Interviewer: What is the target?

Designer: A thioredoxin-dependent peroxiredoxin from Paenibacillaceae, a peroxide-reducing enzyme. The site spans helices, strands and loops, with acidic side chains around a hydrophobic patch. All structures and binding effects here come from computation, not measurement.

Interviewer: The target sequence is: MARTKAKAKVGKPAPDFELPGSNGENVRLSDFRGRNVVLYFYPKDLTATCTQQSCDFRDANAEMLALNTVIIGISIDPVKTHLRFIEKHELPFLLLADTEHAVCELYGVWQLKKLYGREYMGIVRSTFLIDEGGKLVREWRKVLIKGHTEKVLEAVKELREGKKKAAVKKKPAARKKPAAKKKPSEG

The starting nanobody is: QVQLVESGGGLVQPGGSLRLSCVDSRSRIVLSRLNWYRQAPGKERELVAALNFKGETDYADSVKGRFTISRDNAKNTVYLQMRDLKPEDTAVYYCNLRFSVSGSLNPWGQGTQVTVSS

Numbering runs sequentially along each chain, and all mutations are in the nanobody. Take F53->W/V101->P. In CDR2, F53 lies against target V27, D31 and F32. In CDR3, V101 touches target G24 and L83 and shares a backbone hydrogen bond with S22. Is this a predicted upgrade?

Designer: Yes, an upgrade, and it becomes the running best. W53 keeps the old contacts and adds a hydrogen bond to target E25, something phenylalanine's ring cannot offer. P101 gives up the backbone bond but nestles against target N23, G24 and L83, and may stiffen the loop. Either mutation could be responsible.

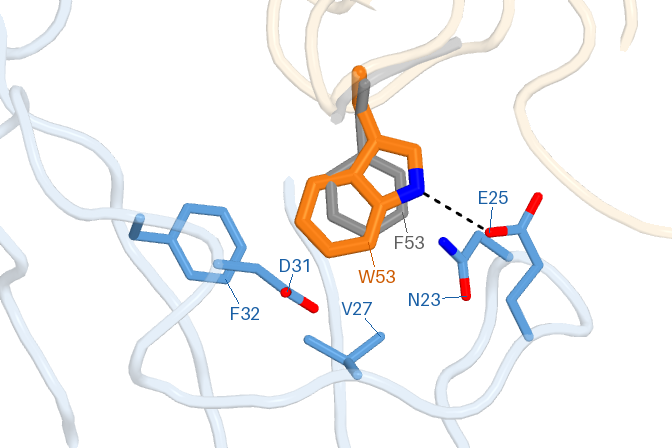
F53->W near target E25, V27, D31 and F32, with the old side chain gray, the new one orange and target residues blue. Dashes in these pictures mark polar contacts in a single prediction; the description keeps to bonds found in a majority of the models.

Interviewer: In CDR3, F99 rests on target P92 and F93. True or false: F99->Y would cost predicted binding.

Designer: True, binding is lost in the prediction, so F99 stays. Tyrosine only grazes target S22, N23, I86 and L91, although binder R26 gains packing against target E90. The hydroxyl probably fits poorly in this nonpolar spot and displaces the ring.

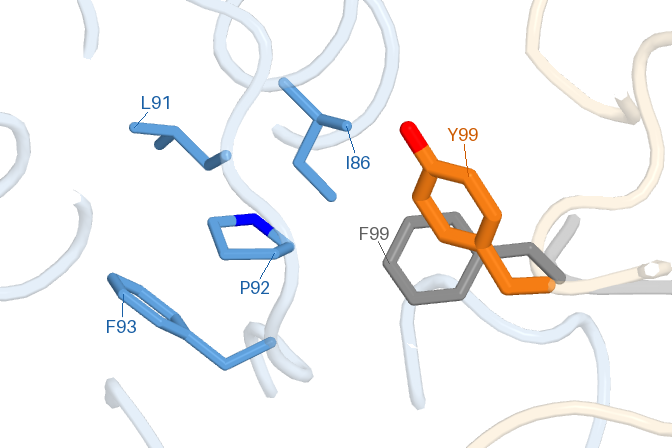
F99->Y beside target I86, L91, P92 and F93.

Interviewer: V30 in CDR1 contacts target R35, L65 and V70. What is the expected affinity change for V30->A?

Designer: A large predicted increase, making this the running best. Alanine sheds that packing, and its backbone hydrogen-bonds to target R35. A smaller side chain may let the loop settle closer. The gain comes even though binder K54 loses a salt bridge to target D31.

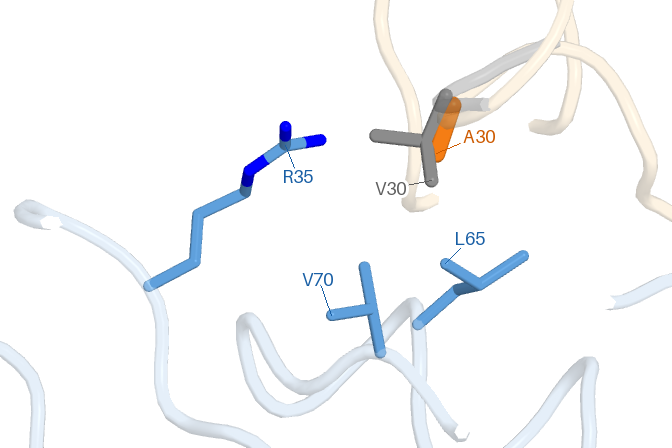
V30->A with target R35, L65 and V70.

Interviewer: L31 in CDR1 reaches target F32, V70, F93 and L94, while N52 in CDR2 has no steady partner. Is L31->V/N52->S an upgrade in the model?

Designer: Yes, and both mutations join the running best. V31 retains only target L94, and S52 makes no lasting contact. The contacts don't explain the gain, and neither mutation can take the credit alone.

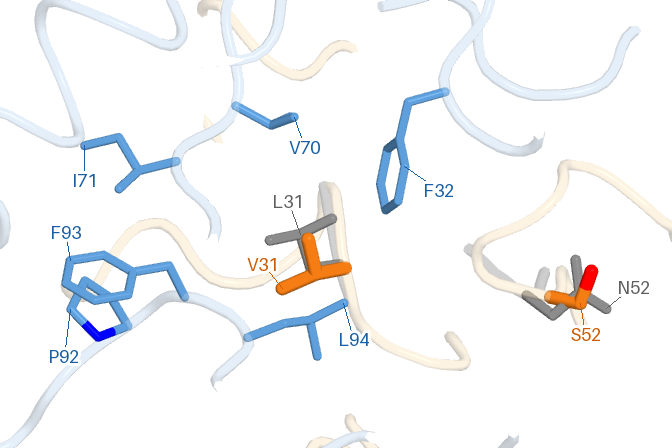
L31->V/N52->S, shown with target F32, V70, F93 and L94.

Interviewer: In CDR2, L51 has no regular target contact and K54 leans on target D31. True or false: L51->I/K54->E would weaken predicted binding.

Designer: True, it is predicted to weaken, and the running best stands. I51 also stays clear of the target, while E54 puts a negative charge near target E25 and D31. Repulsion is the likely cause, though the mutations come as a pair.

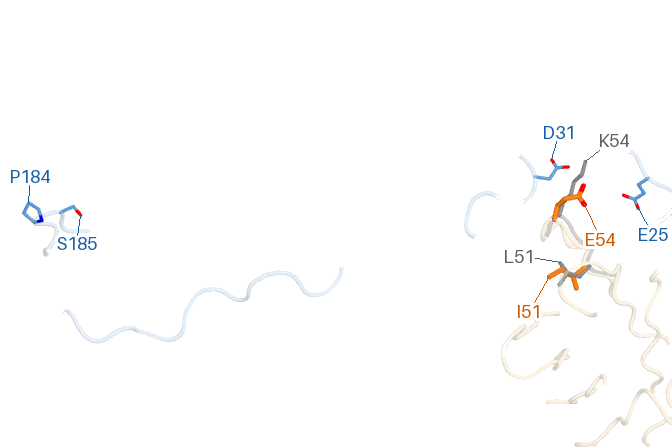
L51->I/K54->E, shown with target E25 and D31.

Interviewer: What affinity change is expected for L51->N/R98->Y? L51 is still unengaged, and R98 in CDR3 hydrogen-bonds to the backbone of target N23.

Designer: None to speak of in the prediction, so neither is kept. N51 finds no partner, and Y98 merely brushes target N23. Framework R71 also ceases to sit near the like-charged target R35. Either the lost bond matters little or that relief offsets it.

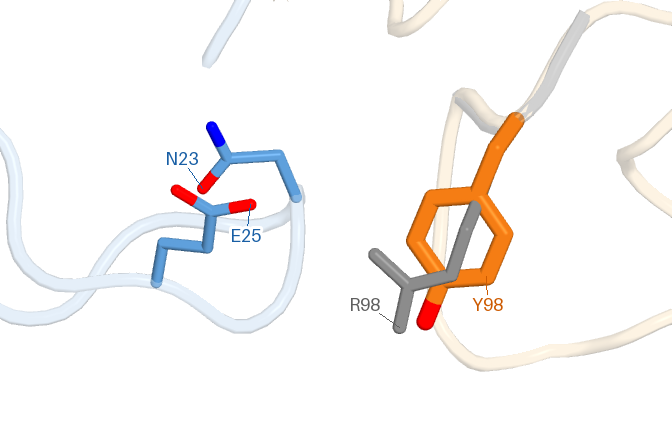
L51->N/R98->Y, with position 98 shown near target N23 and E25.

Interviewer: V31 touches target L94, and W53 bonds to target E25 while covering V27, D31 and F32. Is restoring the original residues, V31->L/W53->F, a predicted upgrade?

Designer: No, a downgrade, so V31 and W53 remain. Leucine spreads across target F32, V70, I72, F93 and L94. Phenylalanine touches target E25, V27, D31 and F32 but makes no hydrogen bond. The missing bond or crowding by leucine could be the cost; broader hydrophobic contact is no guarantee of improvement.

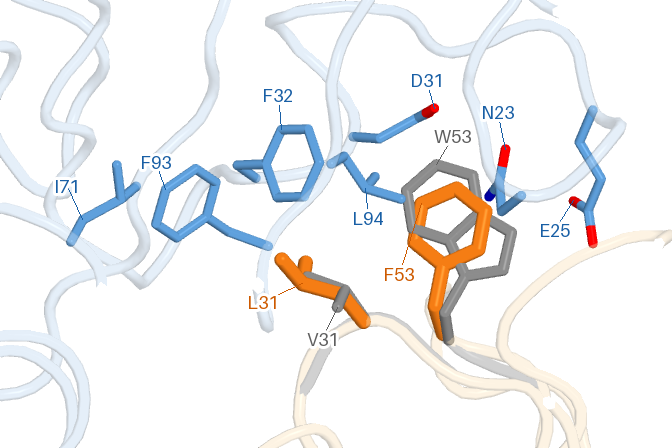
V31->L/W53->F among target E25, D31, F32, F93 and L94.

Interviewer: T57 in CDR2 lacks a steady contact, and R98 has its bond to target N23. True or false: T57->N/R98->K would cost the nanobody some binding.

Designer: False; predicted binding is retained, and the running best is unchanged. Neither new residue engages the target consistently. With tyrosine and lysine both tolerated at 98, the arginine's bond looks dispensable.

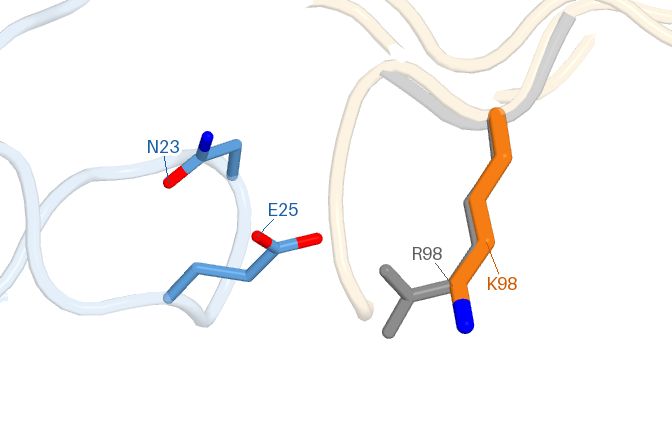
T57->N/R98->K, with position 98 shown beside target N23 and E25.

Interviewer: In CDR3, P101 sits against target N23, G24 and L83, and S104 hydrogen-bonds to target E87. How is affinity expected to change with P101->I/S104->Y?

Designer: A decrease is predicted, so both are dropped. I101 recovers the backbone bond to target S22 and touches G24 and L83, while Y104 both bonds to and lies against target E87. But binder L105 loses its packing on target E87, as does binder R26 on target E90. The added bulk may shift neighboring residues, though either mutation could be responsible.

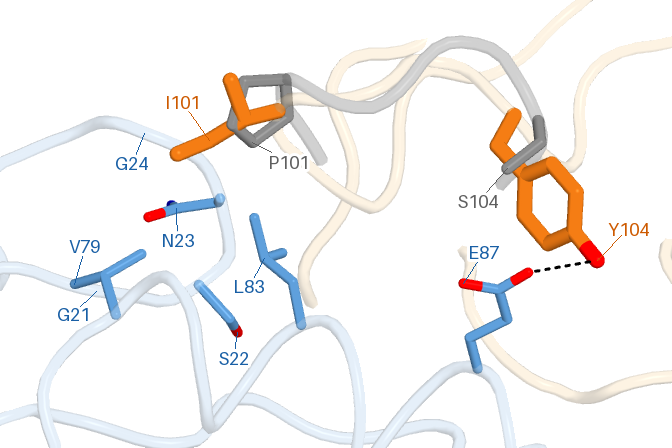
P101->I/S104->Y with target S22, N23, G24, L83 and E87.

Interviewer: Y59 in CDR2 has no persistent contact with the target. Is Y59->K an upgrade in the model?

Designer: No, more of a sidegrade, and Y59 stays. Lysine finds no steady partner either, presumably because this position lies outside the interface.

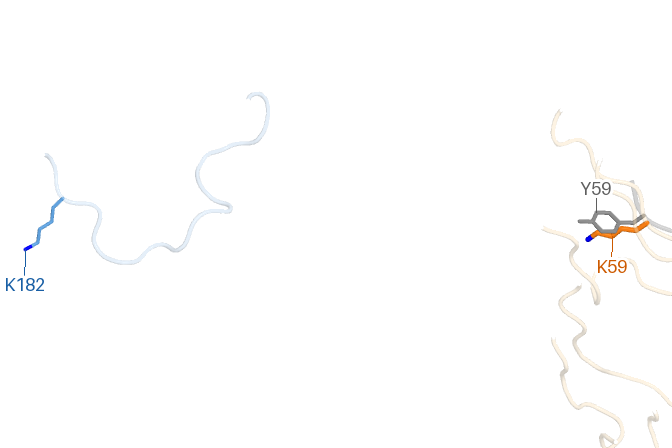
Y59->K, shown with target K182.

Interviewer: W53 bonds to target E25 and lies over V27, D31 and F32. True or false: W53->Y would reduce predicted binding.

Designer: False; it is predicted to hold about level, and the running best keeps W53. Tyrosine preserves the packing, hydrogen-bonds to target D31 instead of E25, and bonds through its backbone to target R35. An aromatic ring with a hydrogen-bond donor seems to suit this partly acidic surface.

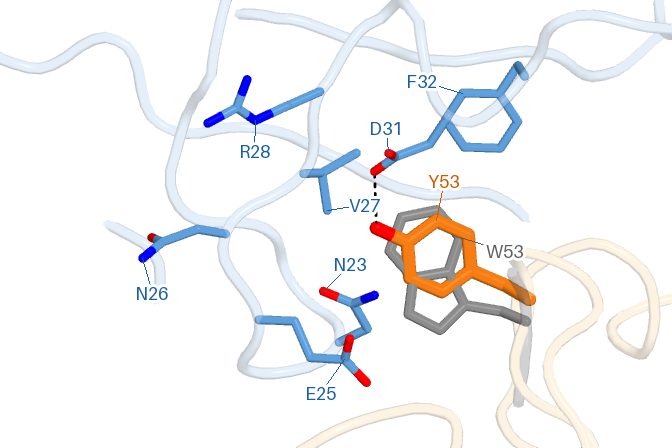
W53->Y against target E25, V27, D31 and F32.

Interviewer: R26 in CDR1 lies along target E90 and forms a salt bridge with it. What affinity change is expected for R26->I?

Designer: A decrease in the prediction, so R26 remains. Isoleucine only skims target N61 and P92. Being short and uncharged, it cannot replace the salt bridge, which probably explains the loss.

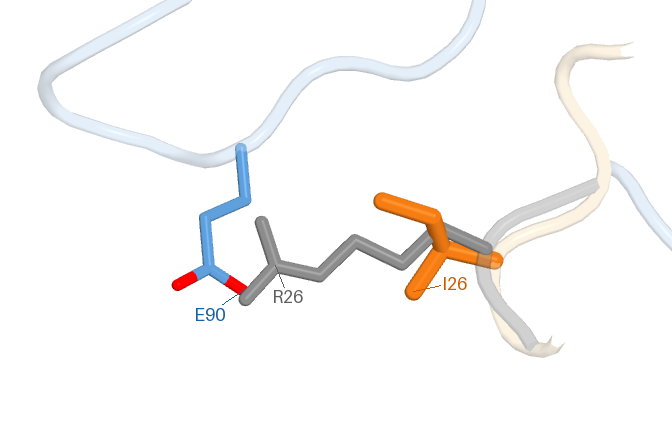
R26->I near target E90.

Interviewer: P101 contacts target N23, G24 and L83. Is P101->A a predicted upgrade?

Designer: No, roughly a tie, so proline stays. Alanine keeps only the packing on target L83 but restores the backbone bond to target S22, which may compensate. Proline's ring does not appear essential.

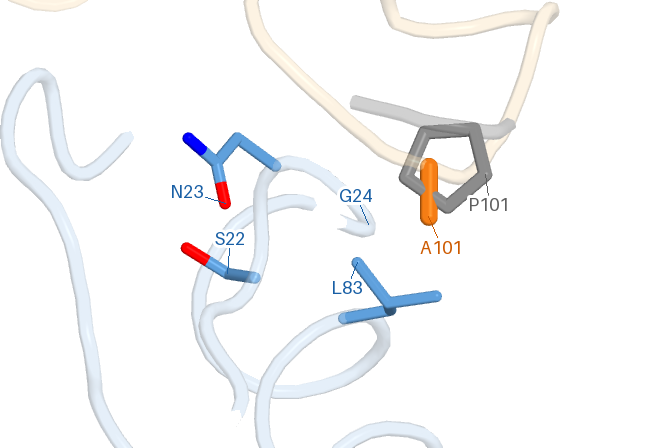
P101->A with target S22, N23, G24 and L83.

Interviewer: S104 hydrogen-bonds to target E87. True or false: S104->N would sacrifice some binding.

Designer: False; computed binding is about the same, and the running best keeps serine. Asparagine also bonds to target E87, suggesting that either small polar donor will serve.

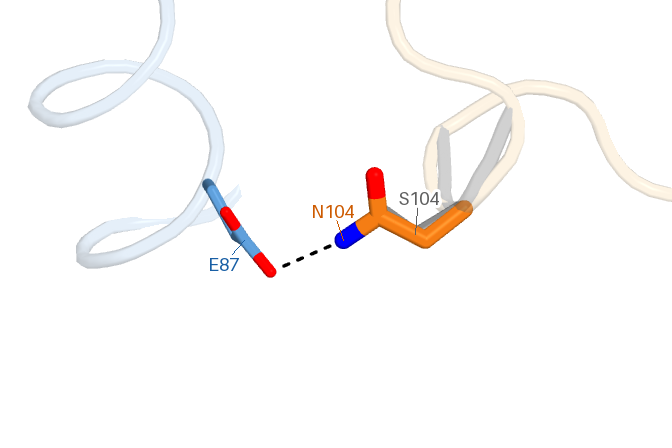
S104->N beside target E87.

Interviewer: W53 engages target E25, V27, D31 and F32, and F99 rests on target P92 and F93. What is the expected affinity change for W53->K/F99->N?

Designer: A large predicted decrease, and the mutant is discarded. It has no reliably modelled binding position, so its contacts cannot be described. Replacing both aromatic rings with polar side chains probably removes key packing, but their shares cannot be separated.

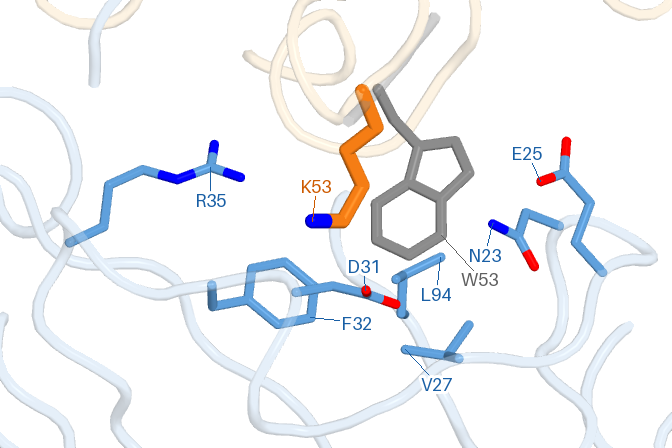
W53->K laid onto the earlier design's pose, with target E25, V27, D31 and F32.

Interviewer: Which design is best overall?

Designer: The one carrying V30->A/L31->V/N52->S/F53->W/V101->P. It is predicted to bind far better than the start, with a confidently modelled interface. Its sequence is: QVQLVESGGGLVQPGGSLRLSCVDSRSRIAVSRLNWYRQAPGKERELVAALSWKGETDYADSVKGRFTISRDNAKNTVYLQMRDLKPEDTAVYYCNLRFSPSGSLNPWGQGTQVTVSS

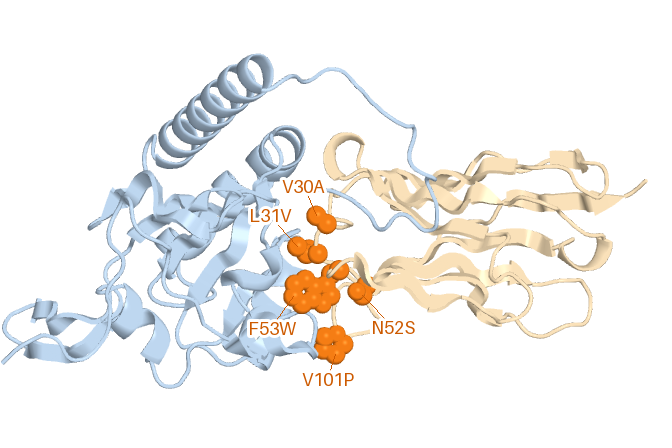
The whole final complex, with the target pale blue, the nanobody pale orange and side chains that differ from the start as orange spheres.

Interviewer: What does this target want from a binder?

Designer: The predictions favor an interface carried by two aromatic residues and a salt bridge: tryptophan or tyrosine at 53 over target V27, D31 and F32, phenylalanine at 99 on target P92 and F93, and arginine at 26 against target E90.

Around these, they favor compact side chains. Alanine at 30 gives the clearest single gain, with its backbone bonded to target R35. Valine at 31 is favored too, although only seen changing alongside another mutation. Proline or alanine suits 101, and serine or asparagine suits 104 opposite target E87. Positions 57, 59 and 98 appear tolerant.

The predictions argue against tyrosine at 99, isoleucine at 26 and replacing both aromatic residues with polar ones. Less certainly, since the evidence comes from paired mutations, they also disfavor a negative charge at 54 near target E25 and D31, and added bulk at 101 and 104 together.